Researcher: The target is a UspA domain-containing protein from the Closterium peracerosum-strigosum-littorale complex.

Target sequence: MAEEAVVKKRKVMVALDGSDFSRQAFDFAVAKIFRPEKDLVVLFNVRAASGDAGAENPILEEYKKLAEEKGLEHVTIEEKGDPREAIISTVEKESVDLLVIGSHGKGMTKRLLLGSVSDYCAHHSSCPVLIHRPQPKKA

Starting nanobody, numbered sequentially: QVQLVESGGGLVQAEGSLRLSCLVSGDFARIFSLGWYRQAPGKQREFVARIFSSGNTVYADSVRGRFTISKDNSKKTLYLQMGSLQPEDTAVYYCRLGSYETYWGQGTQVTVSS

A model of the two together, with the target as the first chain:
Amino acid sequence: MAEEAVVKKRKVMVALDGSDFSRQAFDFAVAKIFRPEKDLVVLFNVRAASGDAGAENPILEEYKKLAEEKGLEHVTIEEKGDPREAIISTVEKESVDLLVIGSHGKGMTKRLLLGSVSDYCAHHSSCPVLIHRPQPKKA
Amino acid sequence: QVQLVESGGGLVQAEGSLRLSCLVSGDFARIFSLGWYRQAPGKQREFVARIFSSGNTVYADSVRGRFTISKDNSKKTLYLQMGSLQPEDTAVYYCRLGSYETYWGQGTQVTVSS
């Protein structure tokens, strides 16, 4: 009318690598973290430096579909290179308000408490980090 | 400088149909979704339907099967086709643009008489 109302959304980034760990972190965020009317979900994936850079990213396409089914506004971001640096730089560049990440990555076992990526993010992120862990049976 | 202008509201008999339009103009970085919300007197604004840039749609349970959201990118217009209207659908209907920010239209009144 005479005045436009602009409502700033919280940016919640989820780092995804195709593993069950990152899927469980995403599912947890759907259930307990995301606020559909108030959040912009940043679906983030880092591809290996080599290999086929094809036009489609199957990990991000799957999560885009899941987010839409849940009514979540989202963007997808794909980067290449070292996941540790790519995640941290994207958090800064995109002004991410909350980073959600699984404790382990693709190909890892639960023997470690944290994988190298989640550990790095815990030490270097400029925003709060939620690390989703399956309950360890023997810590 | 985002503007959302709704039109197509009015008075309609129960079981009737209406088509709402929302013209989108102005400067915005990117559209993630467009949607319709409604607010009946004395109630909170509630979600009606959303269409994502992909074309995928989501509906509130109360309108599923009766309402259809669509868009025409060339005309920068969002639509809501409302069928089988009931008095409970009476409300001010708002267009919403979801970008990095949220933008609202001024609303258009829909009144369904019994």

Modeller: All structures and binding effects here are computed, not measured, and may be mistaken.

Researcher: Do binder edits S33H and N56R strengthen or weaken the complex?

Modeller: They greatly weaken the predicted complex. In the parent, S33 in CDR1 hydrogen-bonds to target E73, and N56 in CDR2 to target E68. The edited design has no reliable pose; larger side chains may not fit against these glutamates.

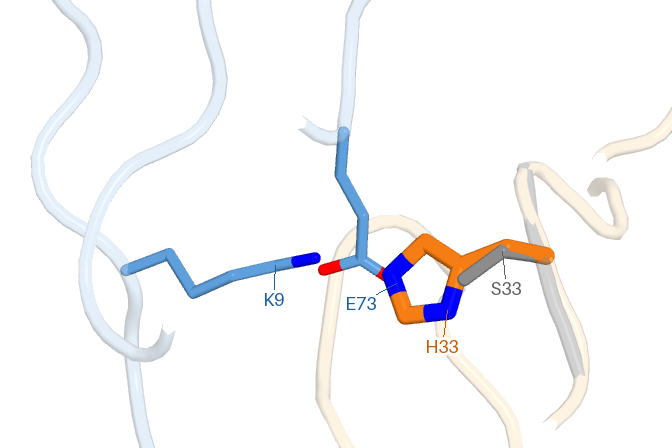
S33H laid onto the parent's pose, with the old side chain gray, the new one orange, and target K9 and E73 blue. These views use one predicted model apiece and draw its polar contacts as dashes; a bond that most other predictions lack is treated as absent in the text.

Researcher: S33K with R50F would impair recognition of the target. True?

Modeller: True, predicted recognition suffers badly. R50 in CDR2 makes a salt bridge with target E37 and a hydrogen bond to the backbone of target G71. Phenylalanine's side chain can do neither, though the new contacts of both edits are uncertain.

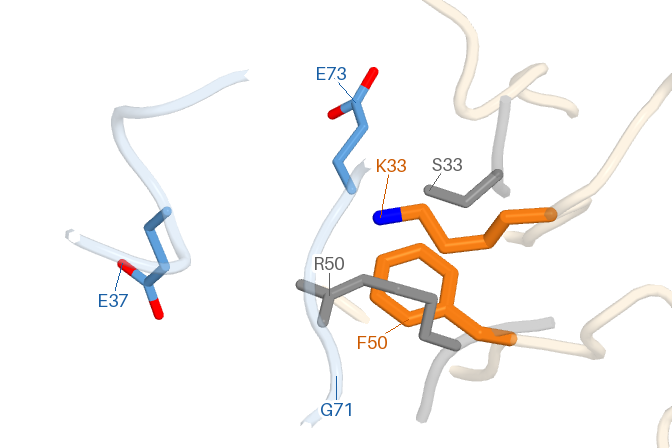
S33K and R50F with target E37, G71 and E73.

Researcher: Do F32Y and R50T leave binding intact?

Modeller: No, predicted binding is severely impaired, with no dependable pose. F32 in CDR1 rests on target strand residues L40 and V75. A hydroxyl may suit that hydrophobic patch poorly, while threonine removes R50's charge.

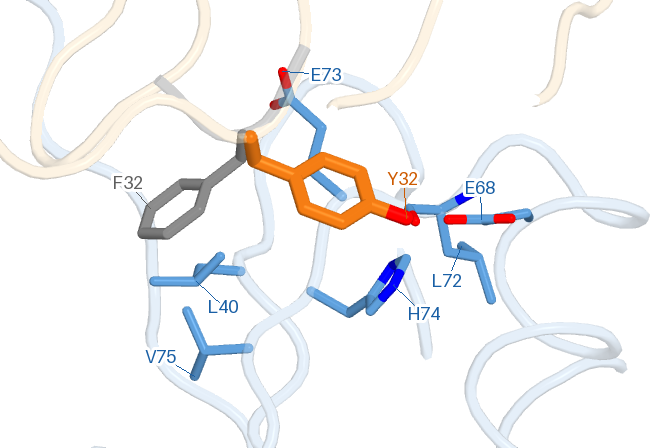
F32Y on the parent's pose, with target L40, E73 and V75.

Researcher: Is the F32L, S33H design predicted to strengthen or weaken binding?

Modeller: It is predicted to weaken it sharply. It gives up the ring against target L40 and V75 and the hydroxyl bonded to target E73. Either loss could matter, and the replacements cannot be placed confidently.

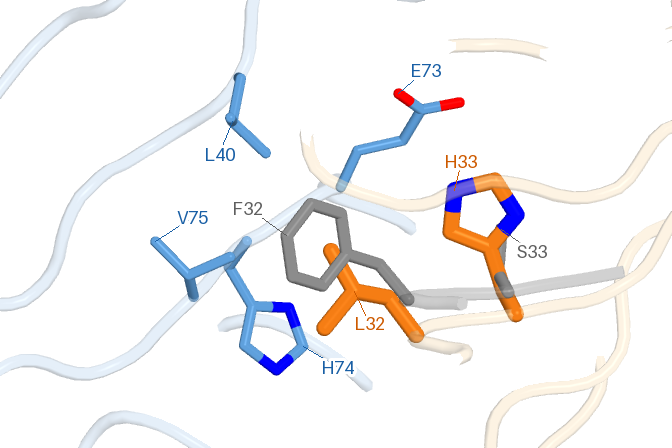
F32L and S33H with target L40, E73 and V75.

Researcher: Are Y100S and T102A, in CDR3, expected to increase affinity?

Modeller: No, a large decrease is expected, and the pose is unresolved. Serine probably cannot replace Y100's packing against target K11 and L40. T102 pairs backbone to backbone with target V7, which alanine could in principle still do.

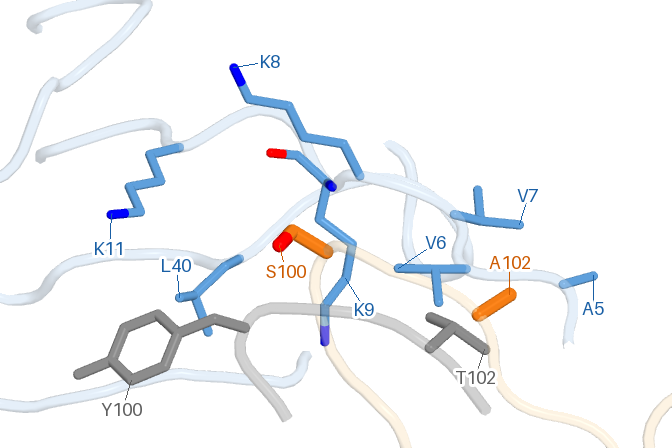
Y100S and T102A on the parent's pose, with target V7, K11 and L40.

Researcher: Verdict on Y100W with Y103H?

Modeller: Strongly detrimental in the prediction, with no trustworthy pose. Tryptophan may be too bulky beside target K11 and L40, or the more polar histidine may poorly replace Y103 against target V6.

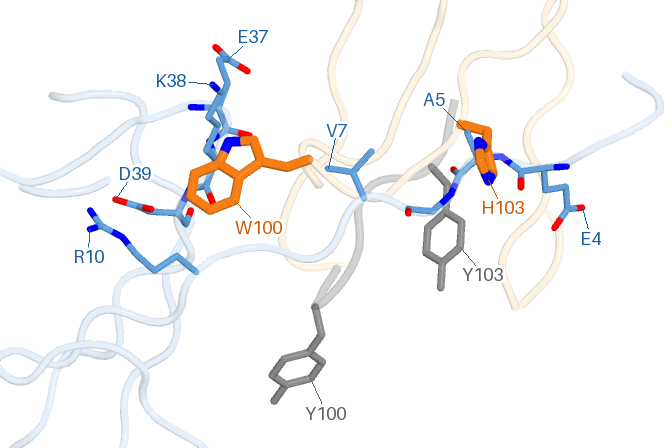
Y100W and Y103H on the parent's pose, with target V6, V7, E37 and K38.

Researcher: Do N56L and R96S strengthen or weaken the complex?

Modeller: They weaken the modelled complex greatly, leaving its arrangement unclear. Leucine cannot keep N56's hydrogen bond to target E68. R96 in CDR3 forms a salt bridge with target E73, which may outweigh any repulsion from nearby target K9.

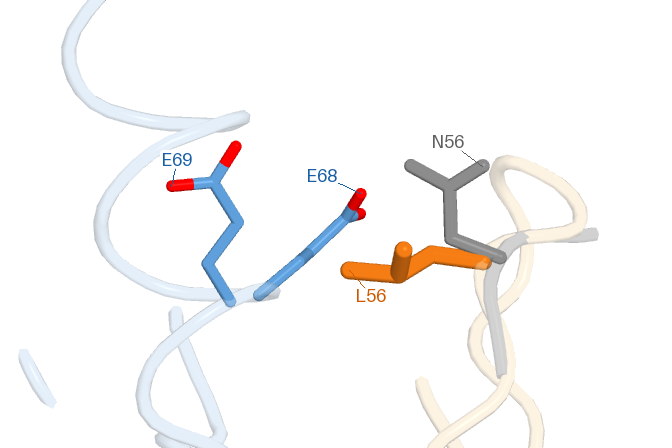
N56L on the parent's pose, with target E68 and E69.

Researcher: G98T with T102A would impair recognition. True?

Modeller: True, predicted recognition falls steeply, with no credible pose. G98 in CDR3 only grazes target K9 and E73, and T102 bonds to target V7 through its backbone, so the contacts do not readily explain this.

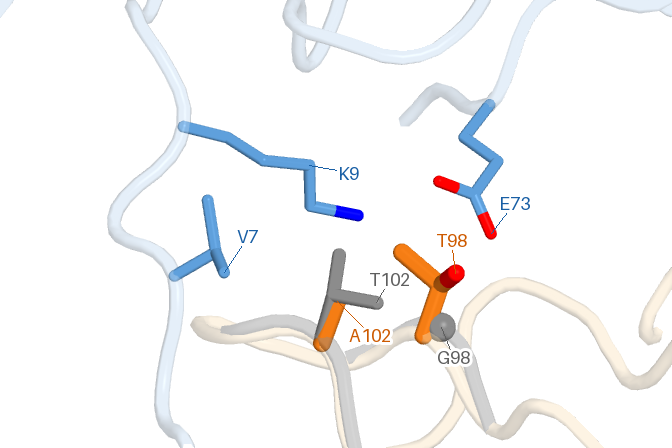
G98T and T102A on the parent's pose, with target V7, K9 and E73.

Researcher: Do Y100F and E101Y leave binding intact?

Modeller: Yes, and predicted binding improves, so this design replaces the starting one as the parent. Y100 lies against target K11 and L40; F100 keeps the L40 contact and adds a backbone-to-backbone hydrogen bond with target K9. Where E101 packs against target V6 alone, Y101 spreads over target V6, V7 and K8.

An aromatic ring plausibly suits this loop's valines better than a carboxylate, but the two edits cannot be credited separately. Meanwhile, binder T102 loses its backbone bond with target V7.

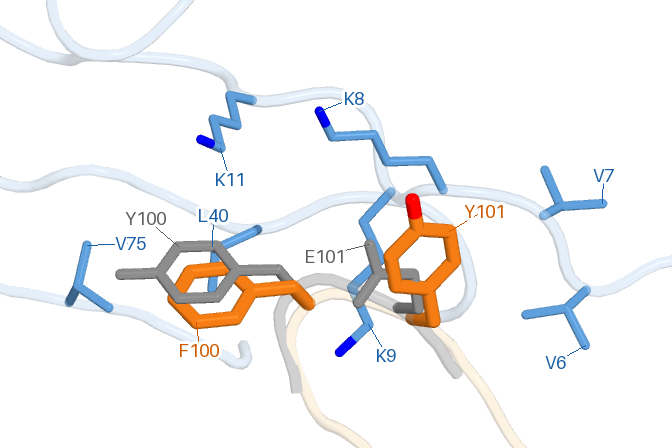
Y100F and E101Y with target V6, V7, K8, K9 and L40.

Researcher: Is the F100I, Y103V design predicted to strengthen or weaken binding?

Modeller: It is predicted to weaken it severely. The parent's rings meet target L40 and V6, respectively. The smaller, branched replacements have no settled placement, and hydrophobicity alone seems insufficient at one or both positions.

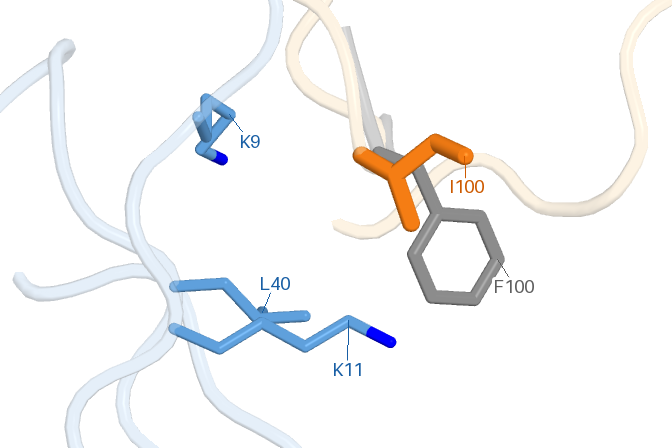
F100I with target K9, K11 and L40.

Researcher: Are R50L and T102N expected to increase affinity?

Modeller: No, a steep drop is expected, with the pose undetermined. Leucine cannot reproduce R50's polar bonds to target E37 and G71. T102 only brushes the target in this parent, so its contacts say little about asparagine's effect.

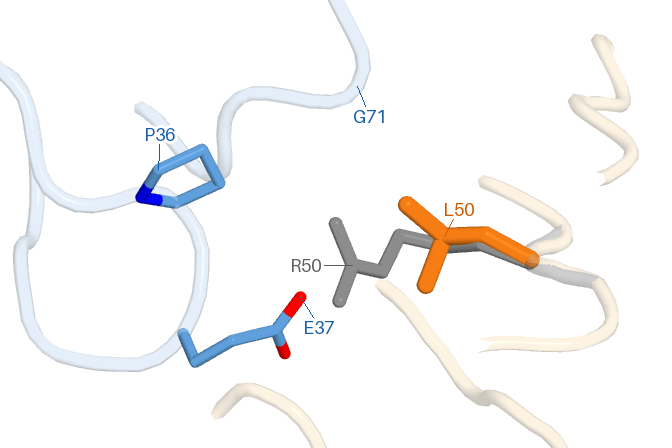
R50L on the parent's pose, with target P36, E37 and G71.

Researcher: Verdict on F32Y with F100D?

Modeller: Predicted to be highly detrimental. Both parent phenylalanines touch target L40, and F32 also meets target E73 and V75. No convincing pose emerges, but burying a hydroxyl or a charge against leucine could be costly.

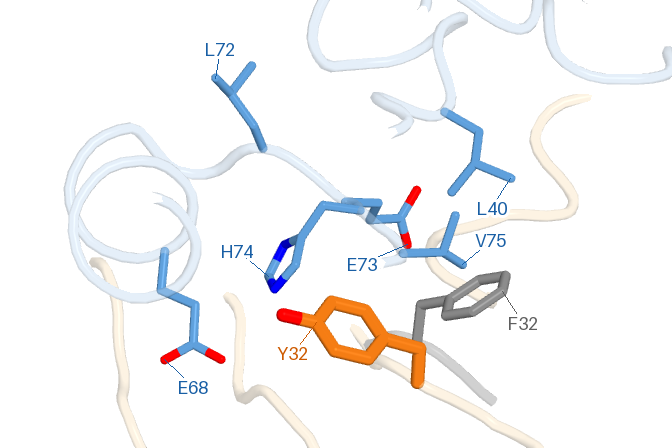
F32Y on the parent's pose, with target L40, E73 and V75.

Researcher: Do S33G and F52Y strengthen or weaken the complex?

Modeller: The predicted complex is far weaker, and its geometry is uncertain. Glycine removes the hydroxyl bonded to target E73. F52 in CDR2 lies across target E68, G71, L72 and E73, where an extra hydroxyl may lack room.

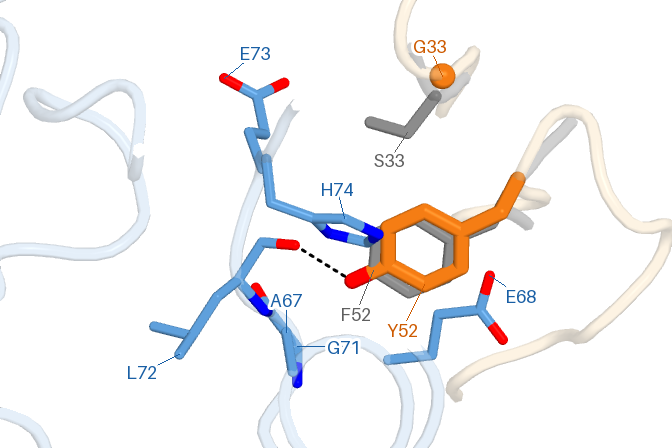
S33G and F52Y with target E68, G71, L72 and E73.

Researcher: F52Y with G98N would impair recognition. True?

Modeller: True, a major loss is predicted, without a reliable pose. Tyrosine may again disturb F52's packing, or asparagine may crowd target K9 and E73, which G98 only skims. Glycine's backbone flexibility could also matter.

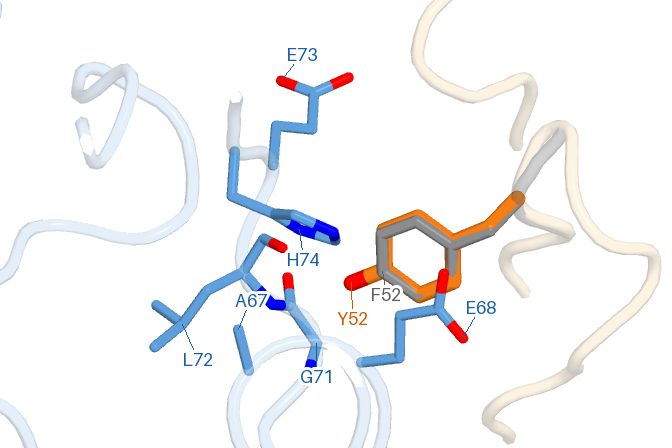
F52Y on the parent's pose, with target E68, G71, L72 and E73.

Researcher: Do V58Y and T102I leave binding intact?

Modeller: Yes, and they improve predicted binding, making this design the parent. V58 in CDR2 hardly reaches the target, whereas Y58 lies against target E69, K70 and G71, where a helix ends. I102 turns T102's glancing contacts into packing against target V7 and K9, and regains the backbone bond with V7.

Tyrosine's reach and isoleucine's nonpolar surface may both help, though neither edit is isolated. The gain comes despite binder F32 losing its packing against target E73.

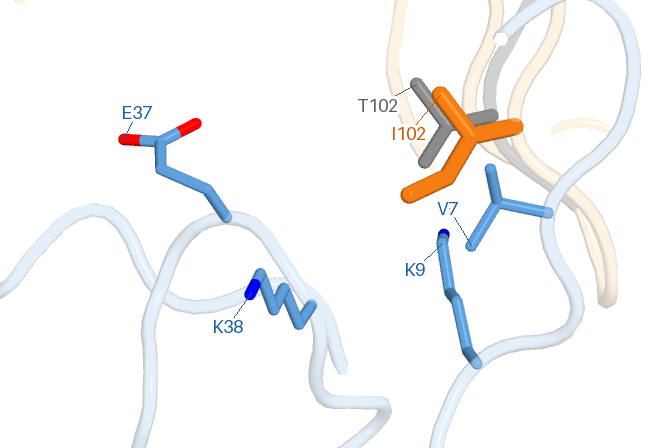
T102I with target V7, K9, E37 and K38.

Researcher: Is the F100S, I102T design predicted to strengthen or weaken binding?

Modeller: It is predicted to weaken it greatly, leaving no clear pose. It removes the ring against target K11 and L40 and the isoleucine against target V7 and K9. Earlier parents tolerate T102, which suggests, without proving, that serine is the larger problem.

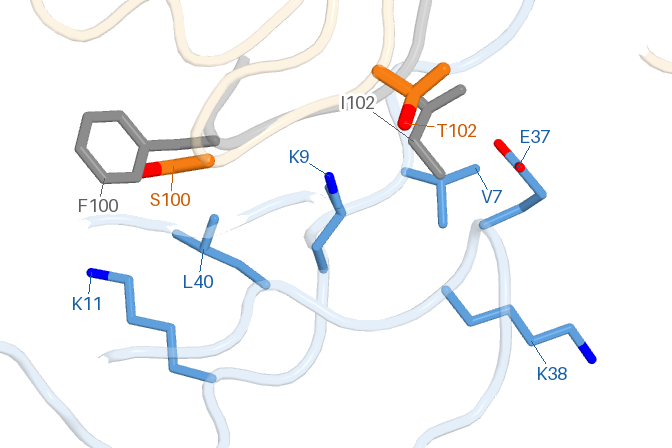
F100S and I102T with target V7, K9, K11 and L40.

Researcher: Are R50V and S54K expected to increase affinity?

Modeller: No, a large decrease is expected, so the parent stays. Valine forfeits R50's bonds to target E37 and G71. S54 in CDR2 hydrogen-bonds to target E68; lysine offers a complementary charge but may be too long. The new contacts are unresolved.

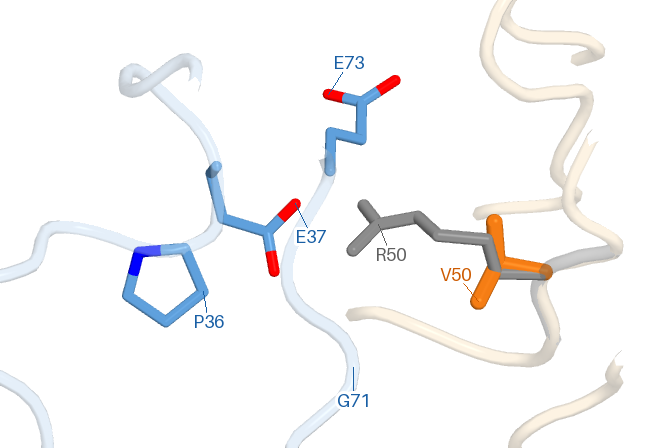
R50V on the parent's pose, with target E37, G71 and E73.

Researcher: Which design is best overall?

Modeller: The one carrying V58Y, Y100F, E101Y and T102I. It is predicted to be far better than the start, with moderate confidence in its interface.

Its sequence: QVQLVESGGGLVQAEGSLRLSCLVSGDFARIFSLGWYRQAPGKQREFVARIFSSGNTYYADSVRGRFTISKDNSKKTLYLQMGSLQPEDTAVYYCRLGSFYIYWGQGTQVTVSS

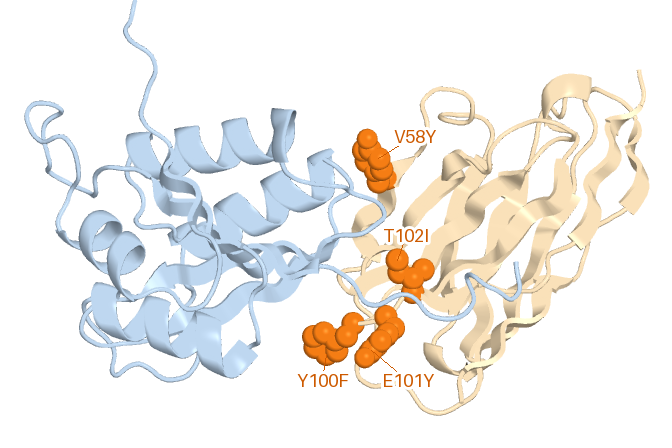
The final complex, with the target pale blue, the binder pale orange, and side chains that differ from the start as orange spheres.

Researcher: What does this target want from a binder?

Modeller: The predictions favor a CDR3 that pairs its backbone with target V7 and K9 and covers that loop with aromatic or hydrophobic side chains: Y101, I102 and Y103. They favor phenylalanines at binder 32 and 100 against target L40, and rings at binder 52 and 58 around the helix end and target G71.

The target's glutamates call for polar partners: binder R50 and framework Y37 for target E37, binder S33 and R96 for target E73, and binder S54 and N56 for target E68. Framework R45 and W104 also meet target E4.

The predictions discourage removing the arginines at binder 50 and 96, resizing the small polar residues, replacing G98, adding hydroxyls at 32 or 52, and straying from phenylalanine or tyrosine at 100. Because every edit comes paired with another, each of these preferences is an inference.